# Reading an antibody interface with thioredoxin, side chain by side chain

The starting design is an antibody Fv that sits on Corynebacterium thioredoxin using all three heavy-chain CDR loops and two from the light chain.

Target: MAESVTVTQDTFRSSVIDAGRPVIVDFWASWCGPCRQMEPVLDSIAEDYDGRVTVAKVNVDEERLLASMYQIMSIPALLVFKDGHKVAELHGKQSRAALAETLDALV

Starting design: VH: QVQLQESGPGLVKPSQTLSLTCSFSGFSASDYAFVVGWIRQPSGKGLEWLAHINVMDRKNYNPSLKSRLTISKDTSKNQVSLKITSVTAADTAVYFCAHFERFFGSIPYWGQGTLVTVSS VL: DIQMTQSTSSLSASVGDRVTITCRASQSIDSYLNWYQQKPGKAVKLLIYYASTLESGVPSRFSGSGSGTDYTLTISSLQQEDFATYFCQQTIISPFTFGQGTKLEIK

A model of the two together, with the target as the first chain:
């Protein structure tokens, strides 16, 4: 069963930058209602794109360097990486259809 | 106590470069929460966000003005600067320096503003 | 860019009145909406962030509400010091745009 990966400052390079496949990174916090509403959607994506896309989660309260490095000014923020480069940004709550459309263009 | 104070030329001629400096105290340019930027307000008009810079020197610019804007930070002097090239009368405004809060984008701390007039 | 519209440019009211100021976004902004107060010769003051959260030190007569595209600022019992211009601002996506302002004047 595919699941999202919790990513920290120490694991960001290996899990996101050096990943062998596209990674969608969810910047979130426990106090963020729209972020919590996105969890089932991202769980669905992780399952349906198993082997093709990795879903990563970064808690902005715990990973302050990562939030600053990527200029996260509102959450949820969904940053998509391919081959070590940011290739897309999605801001605010997203439908599954919108995420699938973005990810299908990259696999 | 958080304080921000703008310093600027007052009067600038068309086609010249407008340079602004924000001097701040009560917070550190080395803090991960550091986000300082600029908002302007033409006389009798609304507010326009221009740019901001964070602790990592990551910069975000208003796309409509990006080709003319440069924001920079001098951590040792506790200063943030903005340059606007090729100014016209449309750039006449009160310019505010401000500290932004991350994750809501709110602006809890503003300077008093400095008027810049672009006139021959 | 997300356009923020405050359809009323000025309001006249008396001390003690209940006042409502509206703000509409050109697309959903997921409650990433802030309210500011501006008085001549004074620094701009943050009142409300994330649609409804009161900034520390702001009187409880101020409140915010709304969702999606439609947001309101309410002053429950207007005081003499509340005569000012009020601006909304969205922060879901850059550029972080402001409404044109609503000037609240003494009747």
């Amino acid at each position: 069963m595919a699941e999202s990966v919790t990513v920290t400052q120490d694991t960001f390079r290996s899990s996101v930058i050096d990943a062998g496949r596209p990674v969608i990174v969810d910047f979130w916090a426990s106090w963020c209602g729209p972020c919590r509403q996105m969890e089932p959607v991202l769980d669905s994506i992780a399952e349906d794109y198993d082997g093709r896309v990795t879903v990563a989660k970064v808690n902005v309260d715990e990973e302050r360097l990562l939030a600053s490095m990527y200029q996260i000014m509102s959450i949820p923020a969904l940053l998509v990486f391919k081959d070590g480069h940011k290739v897309a940004e999605l801001h605010g709550k997203q439908s599954r259809a919108a995420l699938a459309e973005t990810l299908d263009a990259l696999v | 106590q958080v304080q921000l104070q703008e310093s600027g030329p007052g009067l600038v001629k068309p086609s010249q470069t407008l340079s602004l400096t924000c001097s701040f105290s009560g917070f550190s340019a080395s803090d991960y929460a550091f986000v300082v930027g600029w908002i302007r307000q033409p006389s009798g008009k609304g507010l326009e966000w221009l740019a901001h810079i964070n602790v990592m020197d990551r910069k975000n610019y208003n796309p409509s003005l990006k080709s003319r804007l440069t924001i920079s930070k001098d951590t040792s002097k506790n200063q943030v600067s903005l340059k606007i090239t090729s100014v016209t009368a449309a750039d006449t405004a009160v310019y505010f320096c401000a500290h932004f809060e991350r994750f809501f984008g709110s602006i809890p701390y503003w300077g008093q503003g400095t008027l810049v007039t672009v006139s021959s | 860019d997300i356009q923020m519209t405050q359809s009323t440019s000025s309001l006249s009211a008396s001390v003690g009145d209940r006042v409502t100021i509206t703000c509409r976004a050109s697309q959903s902004i997921d409650s990433y909406l802030n309210w500011y107060q501006q008085k001549p010769g004074k620094a701009v003051k943050l009142l409300i962030y994330y649609a409804s959260t009161l900034e520390s030190g702001v009187p409880s007569r101020f409140s915010g509400s709304g969702s999606g595209t439609d947001y309101t600022l309410t002053i429950s019992s207007l005081q003499q010091e509340d005569f000012a211009t009020y601006f909304c601002q969205q922060t879901i996506i850059s550029p972080f745009t402001f409404g044109q302002g609503t000037k609240l004047e003494i009747k």

Binder residues carry H: (heavy) or L: (light), and target residues have no prefix. Numbering is sequential along each chain.

CDR-H1 and CDR-H2 lie along the target helix bearing Arg64 and Ser68. CDR-H3 reaches Trp31, several binder side chains surround Met73, and the light chain covers Ser74, Ile75 and His91 through Lys93.

Each trial modifies the template, meaning the best design so far. All structures and binding effects are computed and would need confirming by experiment.

## Trial 1

Is predicted binding tighter or looser after H:p.Glu101Lys?

Result: Tighter, and this variant becomes the template.

This CDR-H3 position only grazes Met73 with either side chain. The replacement reverses a charge, but direct contacts do not explain the gain.

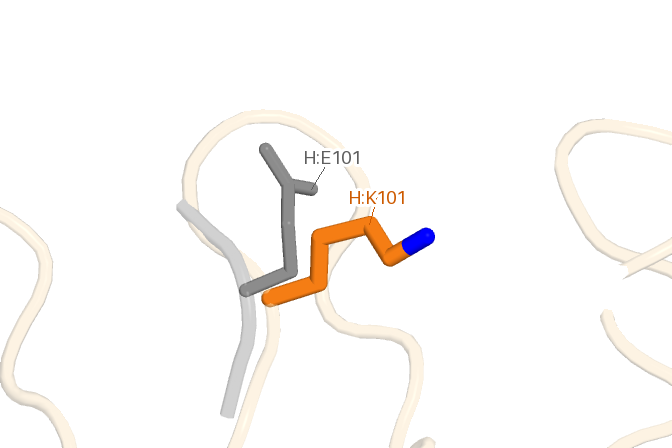
H:p.Glu101Lys, with the old side chain gray and the new one orange; target residues, blue in close-ups, are too distant to appear here. Here and below, any dashes link polar atoms that lie close in one sampled model; some don't hold up in repeat predictions, and the text doesn't count them.

## Trial 2

What's the likely effect of L:p.Tyr32Ile/L:p.Ile92Thr?

Result: Likely a large loss in binding.

In the template, L:Tyr32 in CDR-L1 rests against Ser74 and Ile75 and hydrogen-bonds to the Ile75 backbone. L:Ile92 in CDR-L3 covers His91 and Gly92. Smaller side chains may weaken both patches, but the variant cannot be placed reliably.

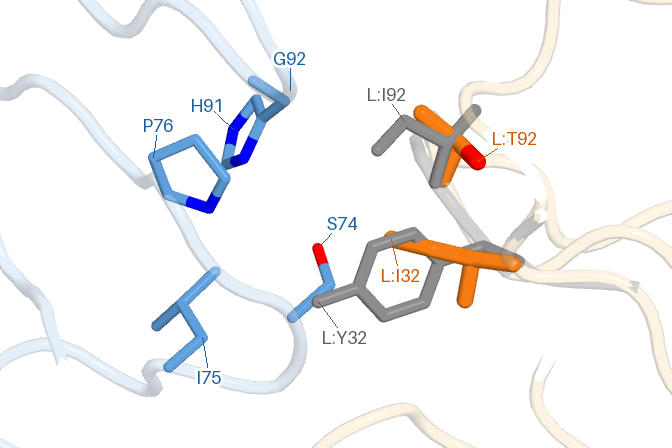
L:p.Tyr32Ile/L:p.Ile92Thr laid onto the template's pose, near Ser74, Ile75, His91 and Gly92.

## Trial 3

Consider H:p.Arg102Ser. Does it raise, lower or preserve predicted binding?

Result: Lowers it sharply.

H:Arg102 in CDR-H3 hydrogen-bonds to Ser68, despite lying near the similarly charged Arg64. Serine loses that bond and merely brushes Met73. Arginine's reach seems to outweigh any repulsion.

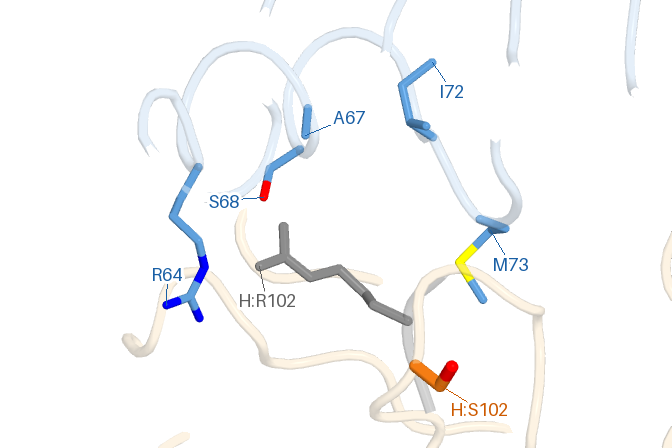
H:p.Arg102Ser beside Arg64, Ser68 and Met73.

## Trial 4

How does L:p.Tyr32Gly stack up against the template on predicted binding?

Result: Far behind it.

Glycine removes both the ring lying against Ser74 and Ile75 and the hydroxyl that bonds to the target backbone. No dependable pose emerges, but this lone replacement suggests the tyrosine is an anchor.

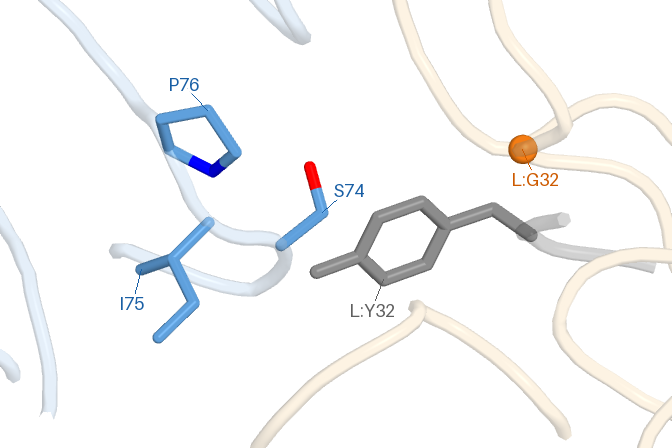
L:p.Tyr32Gly with Ser74, Ile75 and Pro76.

## Trial 5

Should we expect tighter or looser binding after H:p.Arg58Phe/L:p.Ile92Leu?

Result: Much looser.

H:Arg58 in CDR-H2 lies against Met69 and Gln71 and donates a hydrogen bond to the Met69 backbone, which a phenyl ring cannot do. Leucine changes the branching beside His91 and Gly92. The variant's pose is uncertain, and either replacement could be responsible.

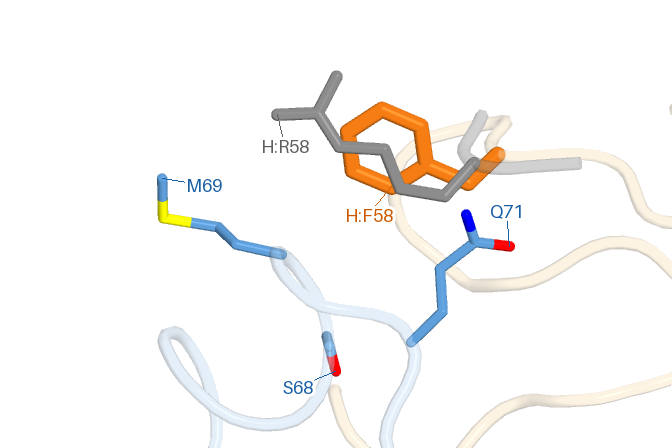
H:p.Arg58Phe near Ser68, Met69 and Gln71.

## Trial 6

What's the likely effect of H:p.Tyr32Pro/H:p.Ala33Asp?

Result: Likely a large gain in binding. Both replacements join the template.

In CDR-H1, H:Ala33 has no lasting target contact, whereas aspartate forms a salt bridge with Arg64. H:Pro32 keeps tyrosine's contact with Leu65, and its backbone hydrogen-bonds to Ser68. Elsewhere, H:Arg102 gains a bond to the Arg64 backbone, while H:Phe103 loses its backbone bond to Met73. Charge pairing and a stiffer loop may both help, though their shares cannot be separated.

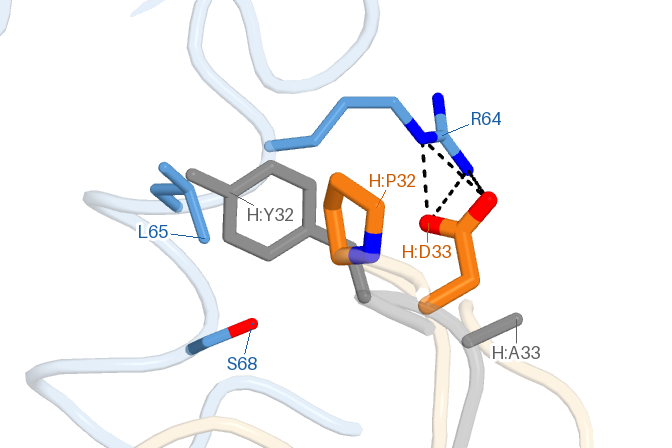
H:p.Tyr32Pro/H:p.Ala33Asp beside Arg64, Leu65 and Ser68.

## Trial 7

Consider H:p.Asn54Tyr/L:p.Thr91Ser. Does it raise, lower or preserve modelled binding?

Result: Raises it, and both replacements are carried forward.

H:Asn54 in CDR-H2 hydrogen-bonds to the Ser68 backbone. Tyrosine bonds to the Gln71 backbone instead and spreads against Ser68, Gln71 and Met73. L:Ser91 keeps threonine's backbone bond to Ser74. The broader packing is a plausible cause, although neither replacement is tested alone.

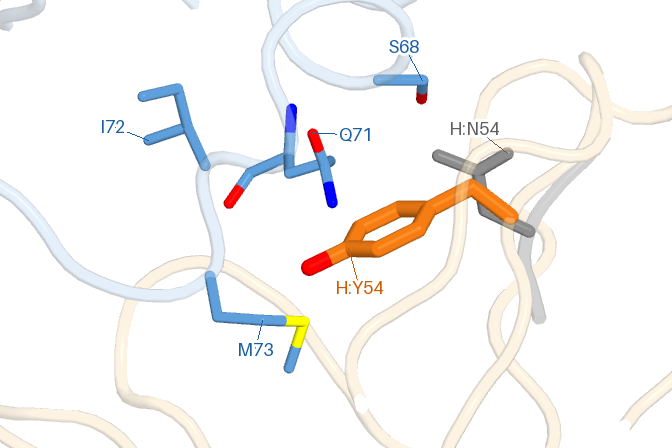
H:p.Asn54Tyr with Ser68, Gln71 and Met73.

## Trial 8

How does H:p.Phe104Leu compare with the template on computed binding?

Result: Roughly level, so phenylalanine stays.

Both side chains meet Trp31 from CDR-H3, suggesting that hydrophobic contact suffices without a ring. At Met73, H:His52 gains contact while H:Gly105 loses its backbone bond.

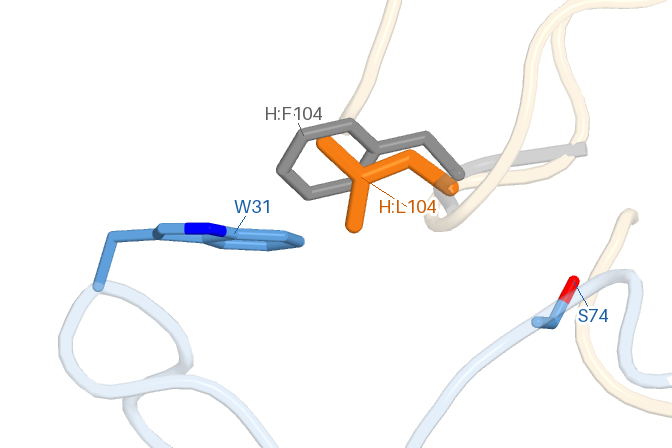
H:p.Phe104Leu beside Trp31 and Ser74.

## Trial 9

Is modelled binding tighter or looser after H:p.Arg58Gln?

Result: Neither, really. The template is unchanged.

Glutamine gives up the bond to the Met69 backbone but fits against Ser68, Met69 and Gln71. Meanwhile, Gln71 trades its hydrogen bond with H:Lys59 for one with H:Asn60. Arginine's bond appears dispensable, perhaps because these shifts compensate.

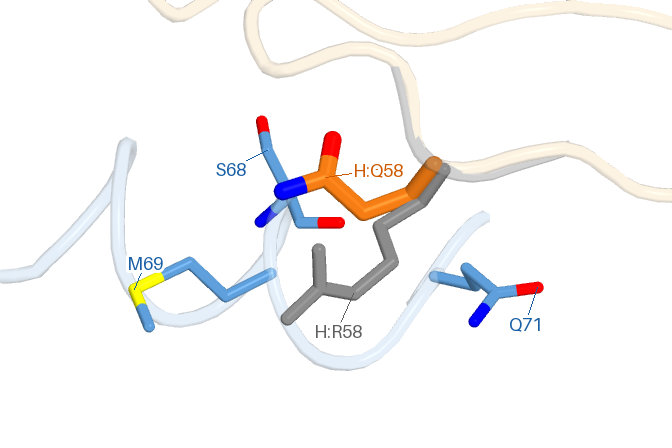
H:p.Arg58Gln near Ser68, Met69 and Gln71.

## Trial 10

What's the likely effect of H:p.Val55Asn/H:p.Arg58His?

Result: Likely a loss in binding.

H:Val55 in CDR-H2 only skims the helix, and asparagine adds a hydrogen bond to Ser68. However, Ser68 loses its bonds to H:Pro32 and H:Arg102. Histidine stays against Met69 and Gln71 without arginine's hydrogen bond, and H:Lys59 loses its bond to Gln71. The new polar contact seems a poor trade for the existing network.

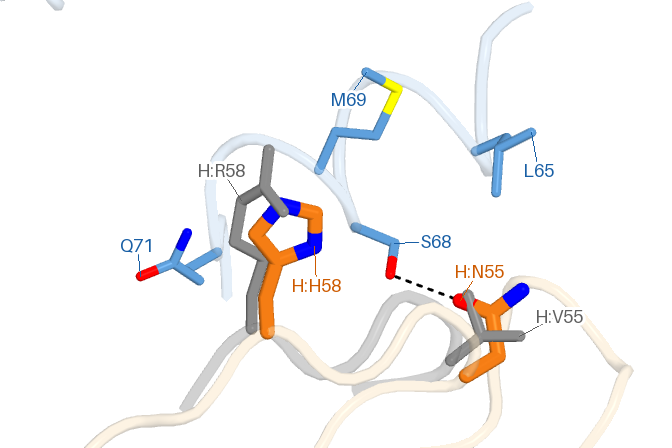
H:p.Val55Asn/H:p.Arg58His with Leu65, Ser68, Met69 and Gln71.

## Trial 11

Consider H:p.Asp33Gln/L:p.Tyr32Met. Does it raise, lower or preserve expected binding?

Result: Lowers it.

Neutral glutamine still touches Arg64 but forms no salt bridge. Methionine still covers Ser74 and Ile75 but lacks tyrosine's hydrogen bond. Packing survives at both sites, which points to one or both lost polar interactions.

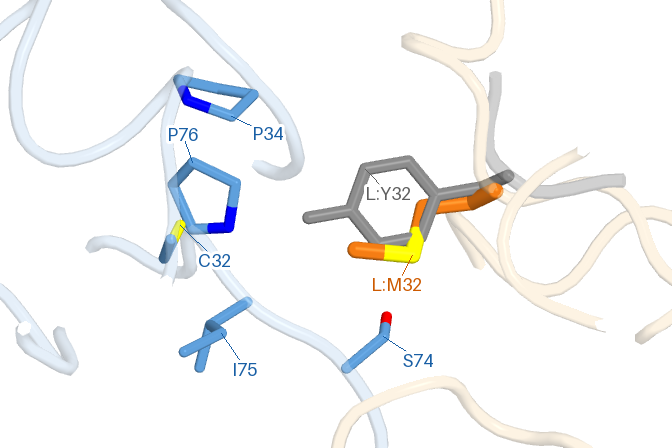
L:p.Tyr32Met near Pro34, Ser74, Ile75 and Pro76.

## Trial 12

How does H:p.Arg102Leu stack up against the template on predicted binding?

Result: Behind it.

Leucine keeps contact with Met73 and removes the like charge near Arg64, but it cannot hydrogen-bond to Ser68 or the Arg64 backbone. H:Gly105 also loses its bond to Met73. As with serine, the missing long, polar side chain probably matters.

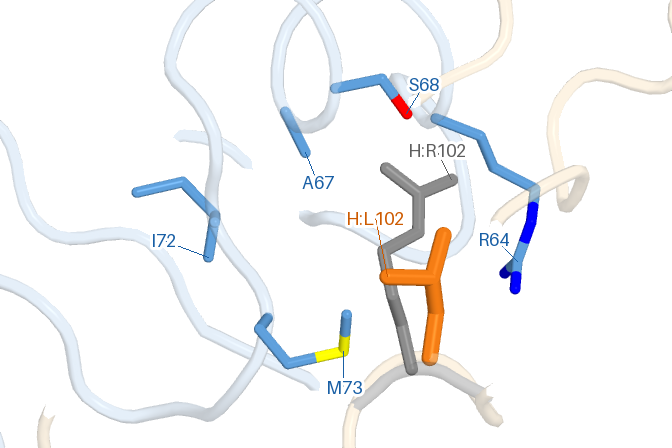
H:p.Arg102Leu beside Arg64, Ser68 and Met73.

## Trial 13

Is computed binding tighter or looser after H:p.Phe103Met/L:p.Tyr32Phe?

Result: Much looser.

H:Phe103 in CDR-H3 nestles among Trp31, Val60, Ala67, Ile72 and Ile75. Methionine loses Ala67, and its backbone bond shifts from Ile75 to Met73. L:Phe32 retains its packing but has no hydroxyl for Ile75, while Ser68 loses its bonds to H:Pro32 and H:Arg102. Poorer hydrophobic fit and lost bonds may both contribute.

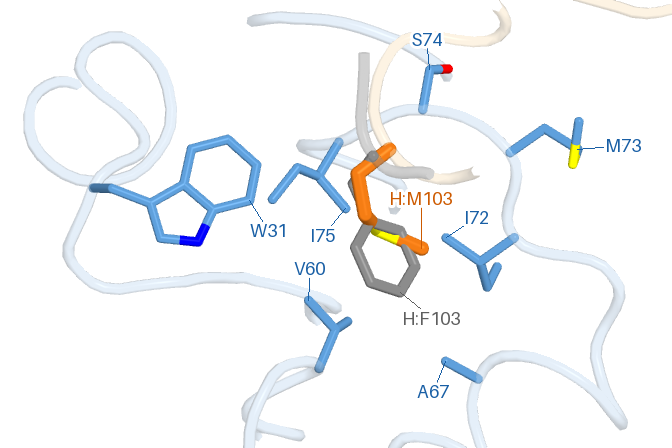
H:p.Phe103Met among Trp31, Val60, Ala67, Ile72 and Ile75.

## Trial 14

What's the likely effect of L:p.Phe96Met?

Result: Likely no real change, and the template stands.

L:Phe96 in CDR-L3 touches Met73, whereas methionine makes no consistent target contact. H:His52 picks up contact with Met73, possibly offsetting the loss.

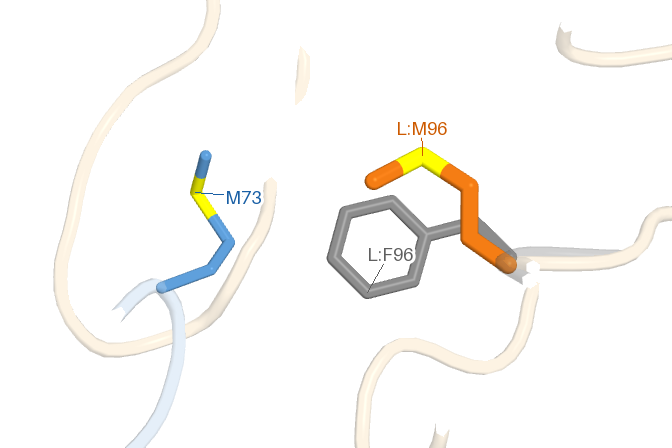
L:p.Phe96Met beside Met73.

## Trial 15

Consider H:p.Arg58Tyr/H:p.Phe104Tyr. Does it raise, lower or preserve predicted binding?

Result: Preserves it, more or less. Neither replacement is kept.

H:Tyr58 lies against Ser68 and Met69, giving up arginine's hydrogen bond and its contact with Gln71. H:Tyr104 meets Trp31 as phenylalanine does. Retained packing may be enough for this pair.

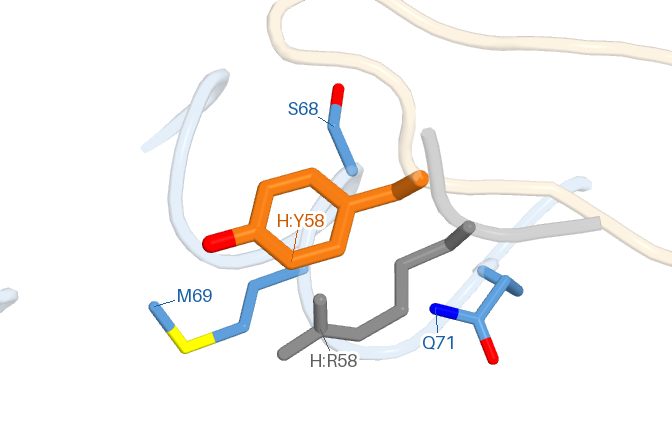
H:p.Arg58Tyr near Ser68, Met69 and Gln71.

## The best design

The trial 7 variant is the overall best, with predicted binding far better than the start. It carries H:p.Tyr32Pro/H:p.Ala33Asp/H:p.Asn54Tyr/H:p.Glu101Lys/L:p.Thr91Ser.

Final design: VH: QVQLQESGPGLVKPSQTLSLTCSFSGFSASDPDFVVGWIRQPSGKGLEWLAHIYVMDRKNYNPSLKSRLTISKDTSKNQVSLKITSVTAADTAVYFCAHFKRFFGSIPYWGQGTLVTVSS VL: DIQMTQSTSSLSASVGDRVTITCRASQSIDSYLNWYQQKPGKAVKLLIYYASTLESGVPSRFSGSGSGTDYTLTISSLQQEDFATYFCQQSIISPFTFGQGTKLEIK

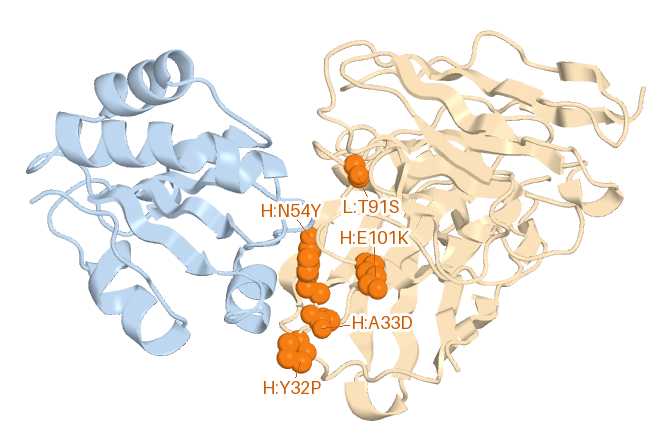
The final complex, with the target pale blue, the binder pale orange and side chains that differ from the start as orange spheres.

## What this target wants

The predictions favor a hydrophobic center bordered by well-placed polar contacts. H:Phe103 supplies an aromatic ring for the patch around Trp31 and Ile72, and L:Tyr32 combines packing with a hydroxyl for the Ile75 backbone. H:Arg102 offers a long hydrogen-bond donor to the helix. Lysine is favored over glutamate at H:101, for reasons the contacts leave open.

Along the helix and the following loop, the favored arrangement has an acidic H:Asp33 facing Arg64, H:Pro32 beside it, and the broad ring of H:Tyr54 reaching Gln71 and Met73. The evidence for these residues, as for H:Phe103, comes from paired replacements.

There is more freedom at H:104, which accepts leucine or tyrosine, and at L:96, which accepts methionine. H:58 tolerates glutamine or tyrosine, though pairs containing phenylalanine or histidine there fare worse. The predictions argue against shortening H:Arg102, stripping L:Tyr32 of its ring or hydroxyl, and adding a polar contact at the expense of the bonds already around Ser68.